A methionine in a loop of the target sat at the heart of this site, with side chains from several binder helices gathered around it. The target was a DUF2442 domain-containing protein from Betaproteobacteria, and its partner was a 94-residue minibinder.

Target sequence: MIWVTDAKALPGFCLWVRFSDNTEGEVDLKNFVANDPRPIVAALRDPAAFAAIRVEMDTVVWANGFDLAPEFLRAKARTHASA

Starting binder: SREELIDYYVEELERLAKEGATAEEIVEKLEEIFKELGGNQEIMREVLKKYVERAPELAEKLIEEYQKLGLTQSAASLIFVLIKYYEEWKAKNQ

In silico complex, binder last:
Amino acid sequence: MIWVTDAKALPGFCLWVRFSDNTEGEVDLKNFVANDPRPIVAALRDPAAFAAIRVEMDTVVWANGFDLAPEFLRAKARTHASA
Amino acid sequence: SREELIDYYVEELERLAKEGATAEEIVEKLEEIFKELGGNQEIMREVLKKYVERAPELAEKLIEEYQKLGLTQSAASLIFVLIKYYEEWKAKNQ
């Protein structure tokens, strides 16, 4: 199983994510955040809210309580084969 | 005590599942427990681990039903950790 070990917000509604296999990826969430109708996701269209992330319980969690499964992040990641 | 608190929450989860609670209702309970714990990840992990150990069939059913809801479903962190413990339990017991 693959999980998140580290993450940082990037400009343009993207994340940098490190996974438990020590790979890293960039996850572009611009269209997801723009188009998802849920109020908790719509709140992340504010760049400051989008940037307020932490790693908690093995995945990315936003300060407003929204989270995304490691599998979702992994599938959307444009990984760099380094590390 | 810490052990008594963990047992209390595990018994509550078992009761809800046996009463026929939906996956959505059990997920809501998990979120309530984590909030009542003040976001204490260590204790929450112990609750999830003990739930798997005591009621592996109920944990399996919850996981199967949750996965039908899609990859962006809420409470992903709590369910991911539950799945992680269930897979560890399965490797040791099957």
């Amino acid at each position: 199983m693959i999980w998140v070990t580290d993450a940082k917000a990037l400009p343009g509604f993207c994340l940098w994510v490190r996974f438990s296999d020590n790979t890293e990826g960039e996850v572009d969430l611009k269209n997801f955040v723009a188009n998802d109708p849920r109020p908790i996701v719509a709140a992340l269209r504010d760049p400051a809210a989008f940037a307020a992330i932490r790693v908690e319980m093995d995945t990315v969690v936003w300060a407003n309580g929204f989270d995304l499964a490691p599998e979702f992040l992994r599938a959307k990641a444009r990984t760099h084969a380094s590390a | 005590s810490r052990e008594e608190l963990i047992d209390y929450y595990v018994e509550e989860l078992e009761r809800l599942a046996k009463e026929g609670a939906t996956a959505e209702e059990i997920v809501e309970k998990l979120e309530e427990i984590f909030k009542e714990l003040g976001g204490n990840q260590e204790i929450m992990r112990e609750v999830l681990k003990k739930y798997v150990e005591r009621a592996p069939e109920l944990a399996e059913k919850l996981i199967e039903e949750y996965q039908k809801l899609g990859l962006t479903q809420s409470a992903a962190s709590l369910i991911f950790v539950l799945i992680k413990y269930y897979e560890e339990w399965k490797a040791k017991n099957q």

Every structure and outcome here was computed rather than measured, with each effect judged by comparing predicted interfaces. Each variant made swaps in the baseline, meaning the best binder so far.

That methionine, target M57, initially touched binder helices 2, 3 and 5. The binder loop leading into helix 5 lay along target D67 to F72, while helix 5 itself reached target M1, W3 and D58.

A76R+F80M+E87G underperformed the starting baseline by a wide margin in silico. Binder A76 had fitted against target L68 and A69, and binder F80 against target M1, W3, D58 and P70, whereas E87 only grazed the target. The variant could not be placed reliably, but crowding by arginine and loss of the aromatic ring were plausible causes.

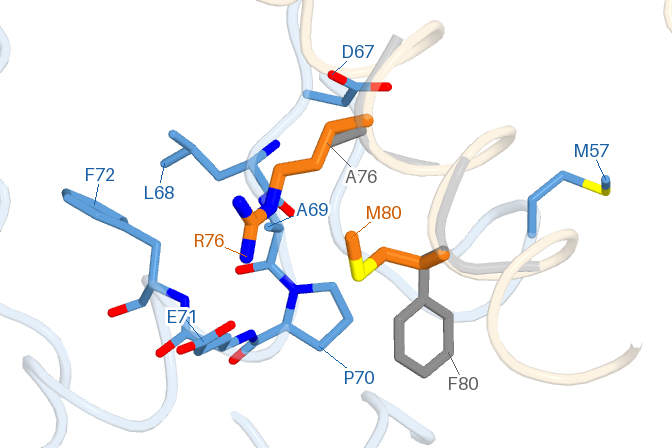
F80M and A76R overlaid on the earlier pose near target L68, A69 and P70, with old side chains gray, new ones orange and target residues blue. In every panel, a dashed line is a polar contact in that particular model; the discussion ignores those that don't recur across predictions.

K61E+T72I+F80N+K84Q was far less likely to bind, by the model. Binder T72 had hydrogen-bonded to target R38, and binder K84 had formed a salt bridge with target D58. No dependable pose emerged, and the loss of the hydroxyl, the charge or the F80 ring could each have contributed.

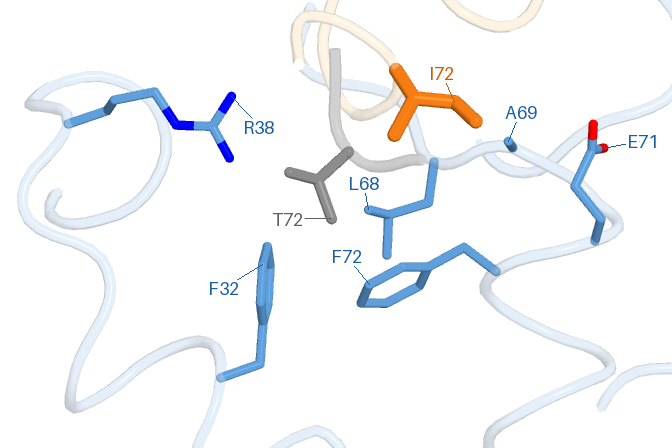
T72I beside target F32, R38, L68 and F72.

L71W+S77T+K84Y also underperformed badly in silico. Binder L71 had rested on target E71 and F72, and binder S77 had touched target M57 while hydrogen-bonding to D67. Every swap added bulk, so crowding was possible, though the new arrangement was uncertain.

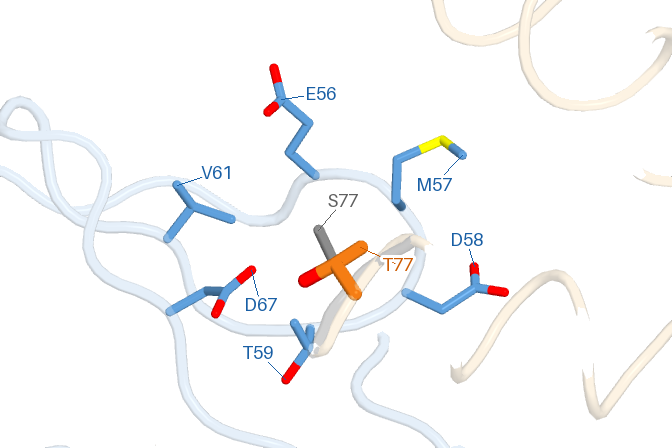
S77T overlaid on the earlier pose near target M57 and D67.

K84M alone made binding less likely, by the model. The lysine had laid its hydrocarbon stem against target M1 and W3 and paired its charged tip with D58. Methionine can imitate only the stem, which suggested that the charge mattered, although no trustworthy pose confirmed this.

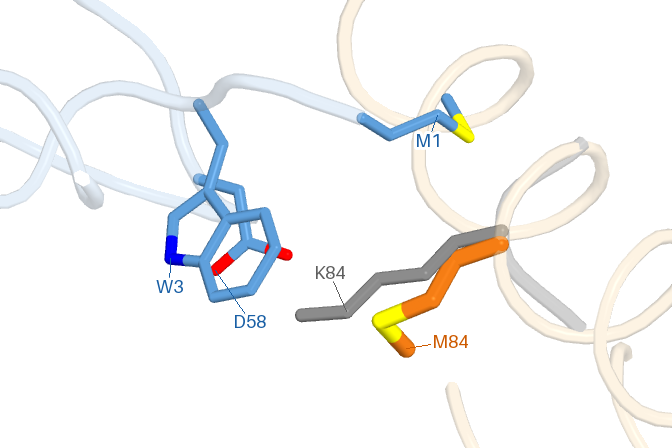
K84M overlaid on the earlier pose beside target M1, W3 and D58.

A76S underperformed the baseline in silico. The alanine had nestled against target L68 and A69, its backbone hydrogen-bonded to D67. The variant's placement was unresolved, but a hydroxyl may have been costly in that snug, nonpolar spot.

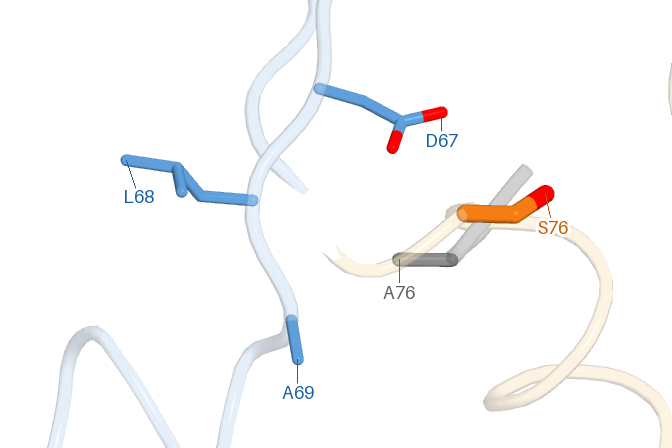
A76S next to target D67, L68 and A69.

By the model, F34K+V81L+K84E was less likely to bind. Binder F34 and V81 had both helped enclose target M57, and the glutamate replaced the positive partner of target D58. Disturbed packing and charge repulsion were reasonable guesses, with no firm pose to check them against.

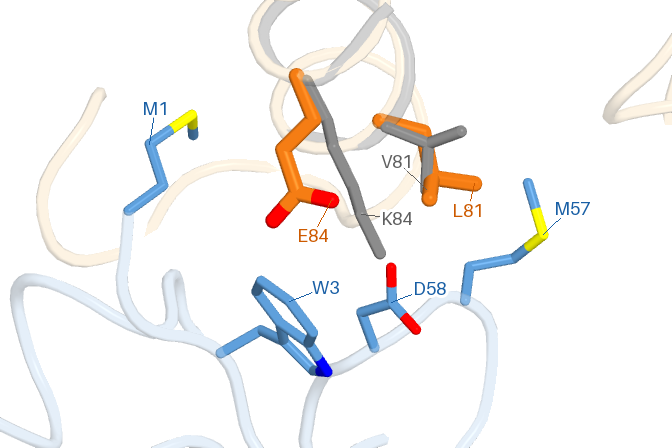
K84E and V81L overlaid on the earlier pose near target W3, M57 and D58.

M44L+F80H+V81G+K84R underperformed in silico. Binder M44 and V81 had touched target M57, and the new contacts could not be established. Arginine kept the positive charge, but that may not have offset a more polar ring at 80 and a helix-loosening glycine at 81.

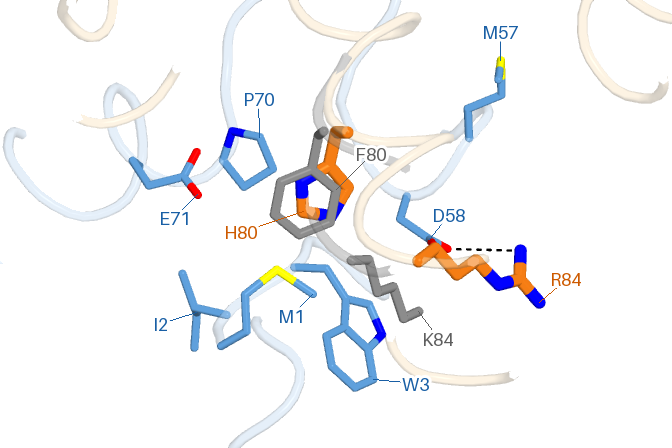
F80H and K84R among target M1, W3, D58 and P70.

With R45V+F80M+E87D, the model again judged binding less likely. Binder R45 had leaned on target M57 and formed its own salt bridge to D58, which valine cannot do. Since the F80 ring went too and the pose was uncertain, the cause stayed open.

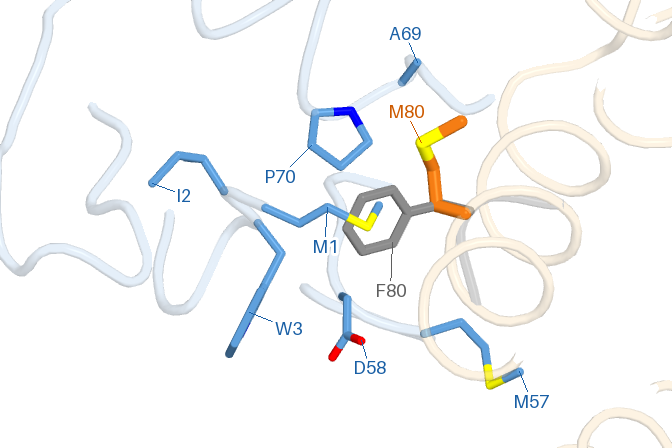
F80M overlaid on the earlier pose near target M1, W3 and P70.

L48K+L71K+F80P+E87D underperformed severely in silico. Charged side chains replaced binder leucines that had brushed target M57 and rested on target E71 and F72, respectively. Proline, lacking a backbone NH, may also have distorted helix 5, but the model settled on no clear arrangement.

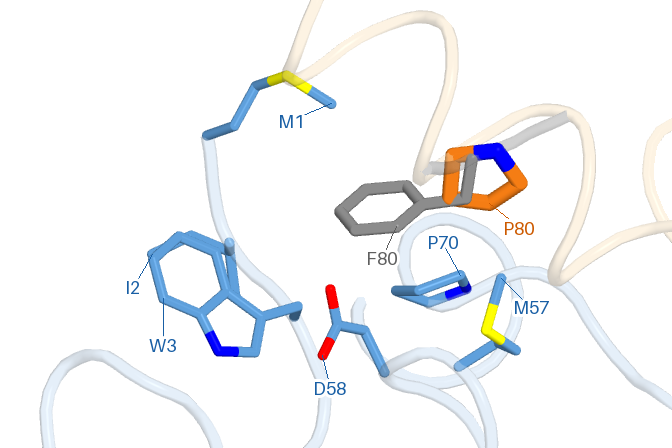
F80P overlaid on the earlier pose by target M1, W3, D58 and P70.

E31R outperformed the baseline by a wide margin in silico and was carried forward. Neither glutamate nor arginine at this helix 2 position touched the target consistently. Elsewhere, binder L71 gained packing on target A69, and binder E87 on target M1. These small additions did not readily explain so large a gain, which may have come indirectly through the binder's charge or fold.

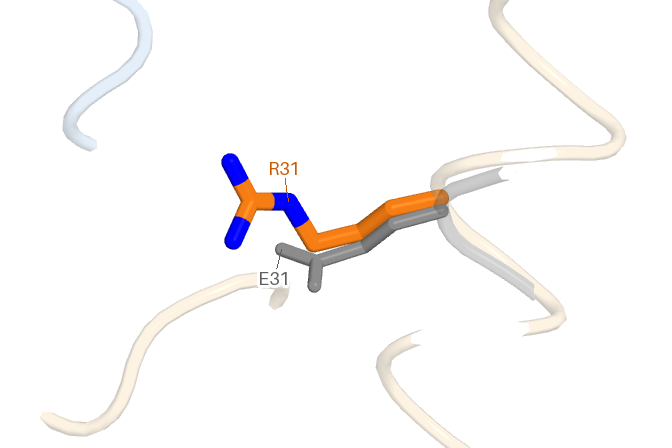
E31R on the binder, with no target residue near enough to draw.

L71W+F80I+K84L was much less likely to bind than this new baseline, by the model. Binder F80 had spanned target M1, W3, D58, P70 and E71, next to the salt bridge from binder K84. The variant had no reliable pose, and its outcome hinted that hydrophobicity could not stand in for shape and charge.

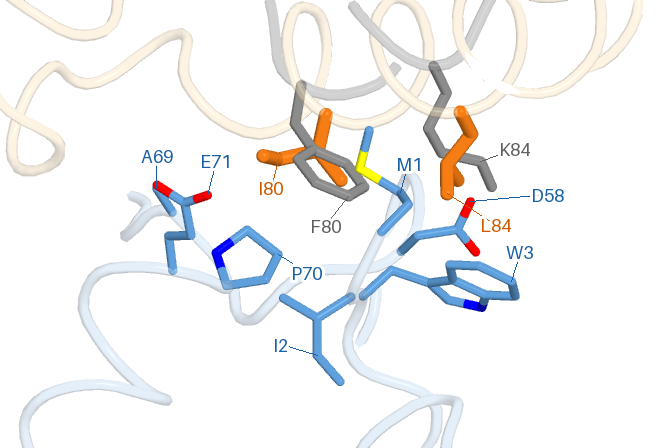
F80I and K84L facing target M1, W3, D58 and P70.

T72Y+S77R+I83W outperformed the baseline in silico and replaced it. Binder R77 traded serine's side-chain hydrogen bond for salt bridges to target E56 and D67 and added packing on V61, despite approaching the positive target R54. Binder Y72 gave up threonine's bonds to target R38 and made only glancing contact, while binder W83 lay on target M1 as isoleucine had. Nearby, binder Q73 reached target I40 and binder S74 bonded to the backbone of target G65, though binder F34 and L71 lost some packing. The salt bridges may have outweighed the losses, but no swap was tested alone.

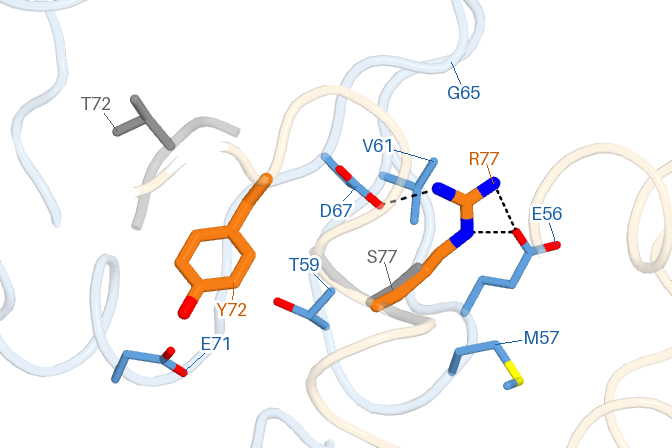
S77R and T72Y with target E56, V61, D67 and E71.

Y72T+S74P+A75G+R77S was more likely still to bind, by the model, and became the baseline, with R31 and W83 retained. The restored binder T72 regained its bonds to target R38 and its packing on F32, L68 and F72, and the side chain of binder S77 again bonded to target D67. Binder P74 exchanged serine's hydrogen bonds for packing on target F66, while binder G75 kept the backbone bond to target D67. Binder F34 and L71 also recovered packing. Rigid proline beside flexible glycine may have suited the loop's shape, but their effect could not be separated from the reversions.

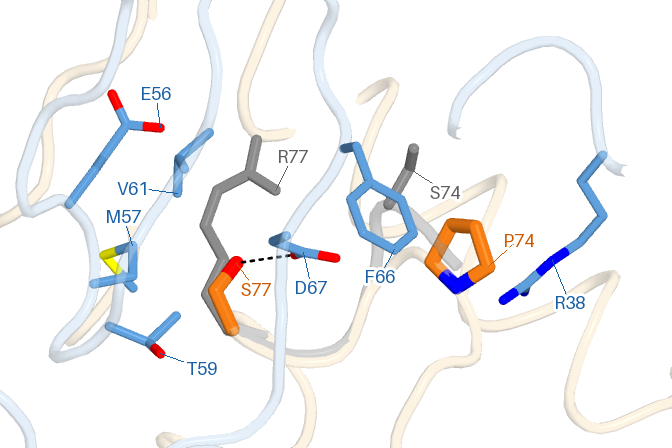
R77S and S74P near target M57, F66 and D67.

Q41Y underperformed heavily in silico. The glutamine, on helix 3, had touched target E56 and M57 and hydrogen-bonded to the M57 backbone, whereas tyrosine kept only the M57 packing. Binder F34, M44 and V81 also lost contact with target E56, M57 and D58, respectively. The ring probably both removed a polar anchor and pushed its neighbours off this loop.

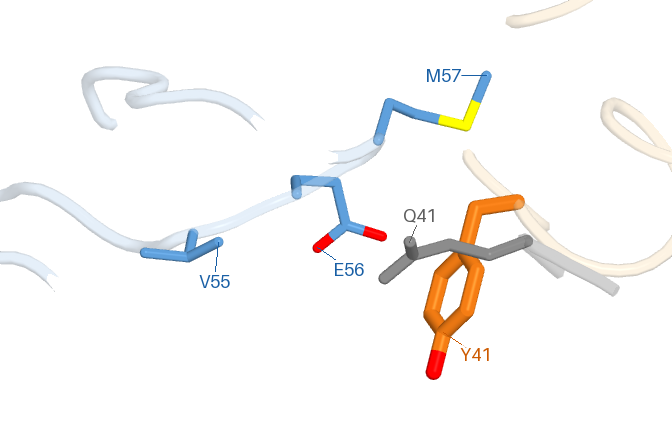
Q41Y beside target V55, E56 and M57.

The model rated S77R+F80R+K84E far less likely to bind. Binder R77 again bridged to target E56 and D67. Binder R80 gained a salt bridge to target E71 and a bond to the backbone of target I2, but left W3 and D58. Binder E84 put a negative charge beside target D58, and binder Q41 lost its bond to target M57. Because R77 had earlier appeared in an improved variant, the swaps at 80 and 84 were the likelier culprits.

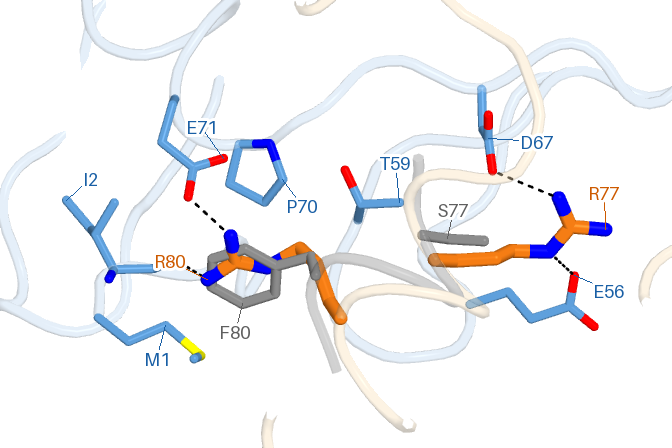
F80R and S77R with target I2, E56, D67 and E71.

F34V+L71M+A76P+K84R greatly underperformed the baseline in silico. The backbone of binder A76 had bonded to target D67, an interaction proline could disrupt, and valine offered less reach toward target E56 and M57 than binder F34. Without a credible pose, both explanations remained conjecture.

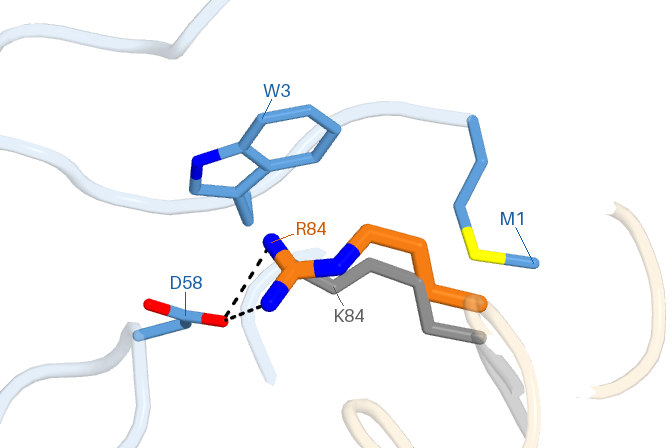
K84R next to target M1, W3 and D58.

Q73L left the binder less likely to bind, by the model. Glutamine and leucine at this loop position both merely skimmed target R38 and D67, so the contacts did not explain the decline.

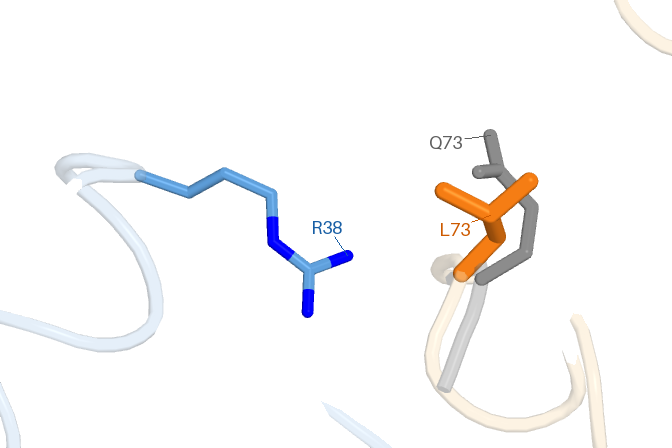
Q73L near target R38.

The best design overall was therefore the baseline produced by Y72T+S74P+A75G+R77S, which differed from the start by E31R+S74P+A75G+I83W. It far outperformed the start in silico, and its interface was predicted with confidence.

Final binder: SREELIDYYVEELERLAKEGATAEEIVEKLREIFKELGGNQEIMREVLKKYVERAPELAEKLIEEYQKLGLTQPGASLIFVLWKYYEEWKAKNQ

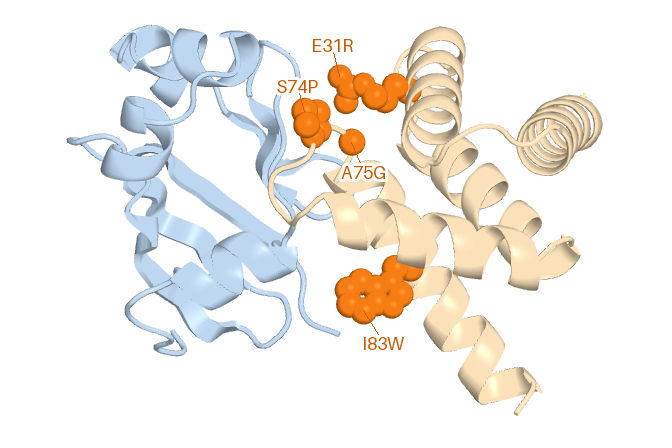
The final complex, with the target pale blue, the binder pale orange and side chains that differ from the start as orange spheres.

The predictions favored a binder that surrounded target M57 with hydrophobic side chains at F34, M44, L78 and V81, while binder Q41 bonded to that methionine's backbone. They favored positive partners for target D58 at binder R45 and K84, and an aromatic F80 against target M1, W3 and P70. Every variant that replaced F80 or K84 underperformed, although only K84 was tested alone.

Along target D67, the preferred design used small residues at binder 75 to 77 to make backbone hydrogen bonds, with binder T72 engaging target R38 and binder P74 resting on target F66. Positions 72 and 77 allowed alternatives in one combination, and tryptophan was accommodated at 83. Arginine at 31 was strongly favored despite having no steady contact. The single swaps argued against tyrosine at 41, leucine at 73, serine at 76 and loss of the charge at 84. The combined swaps cautioned, less directly, against proline in helix 5 and an acidic side chain facing target D58.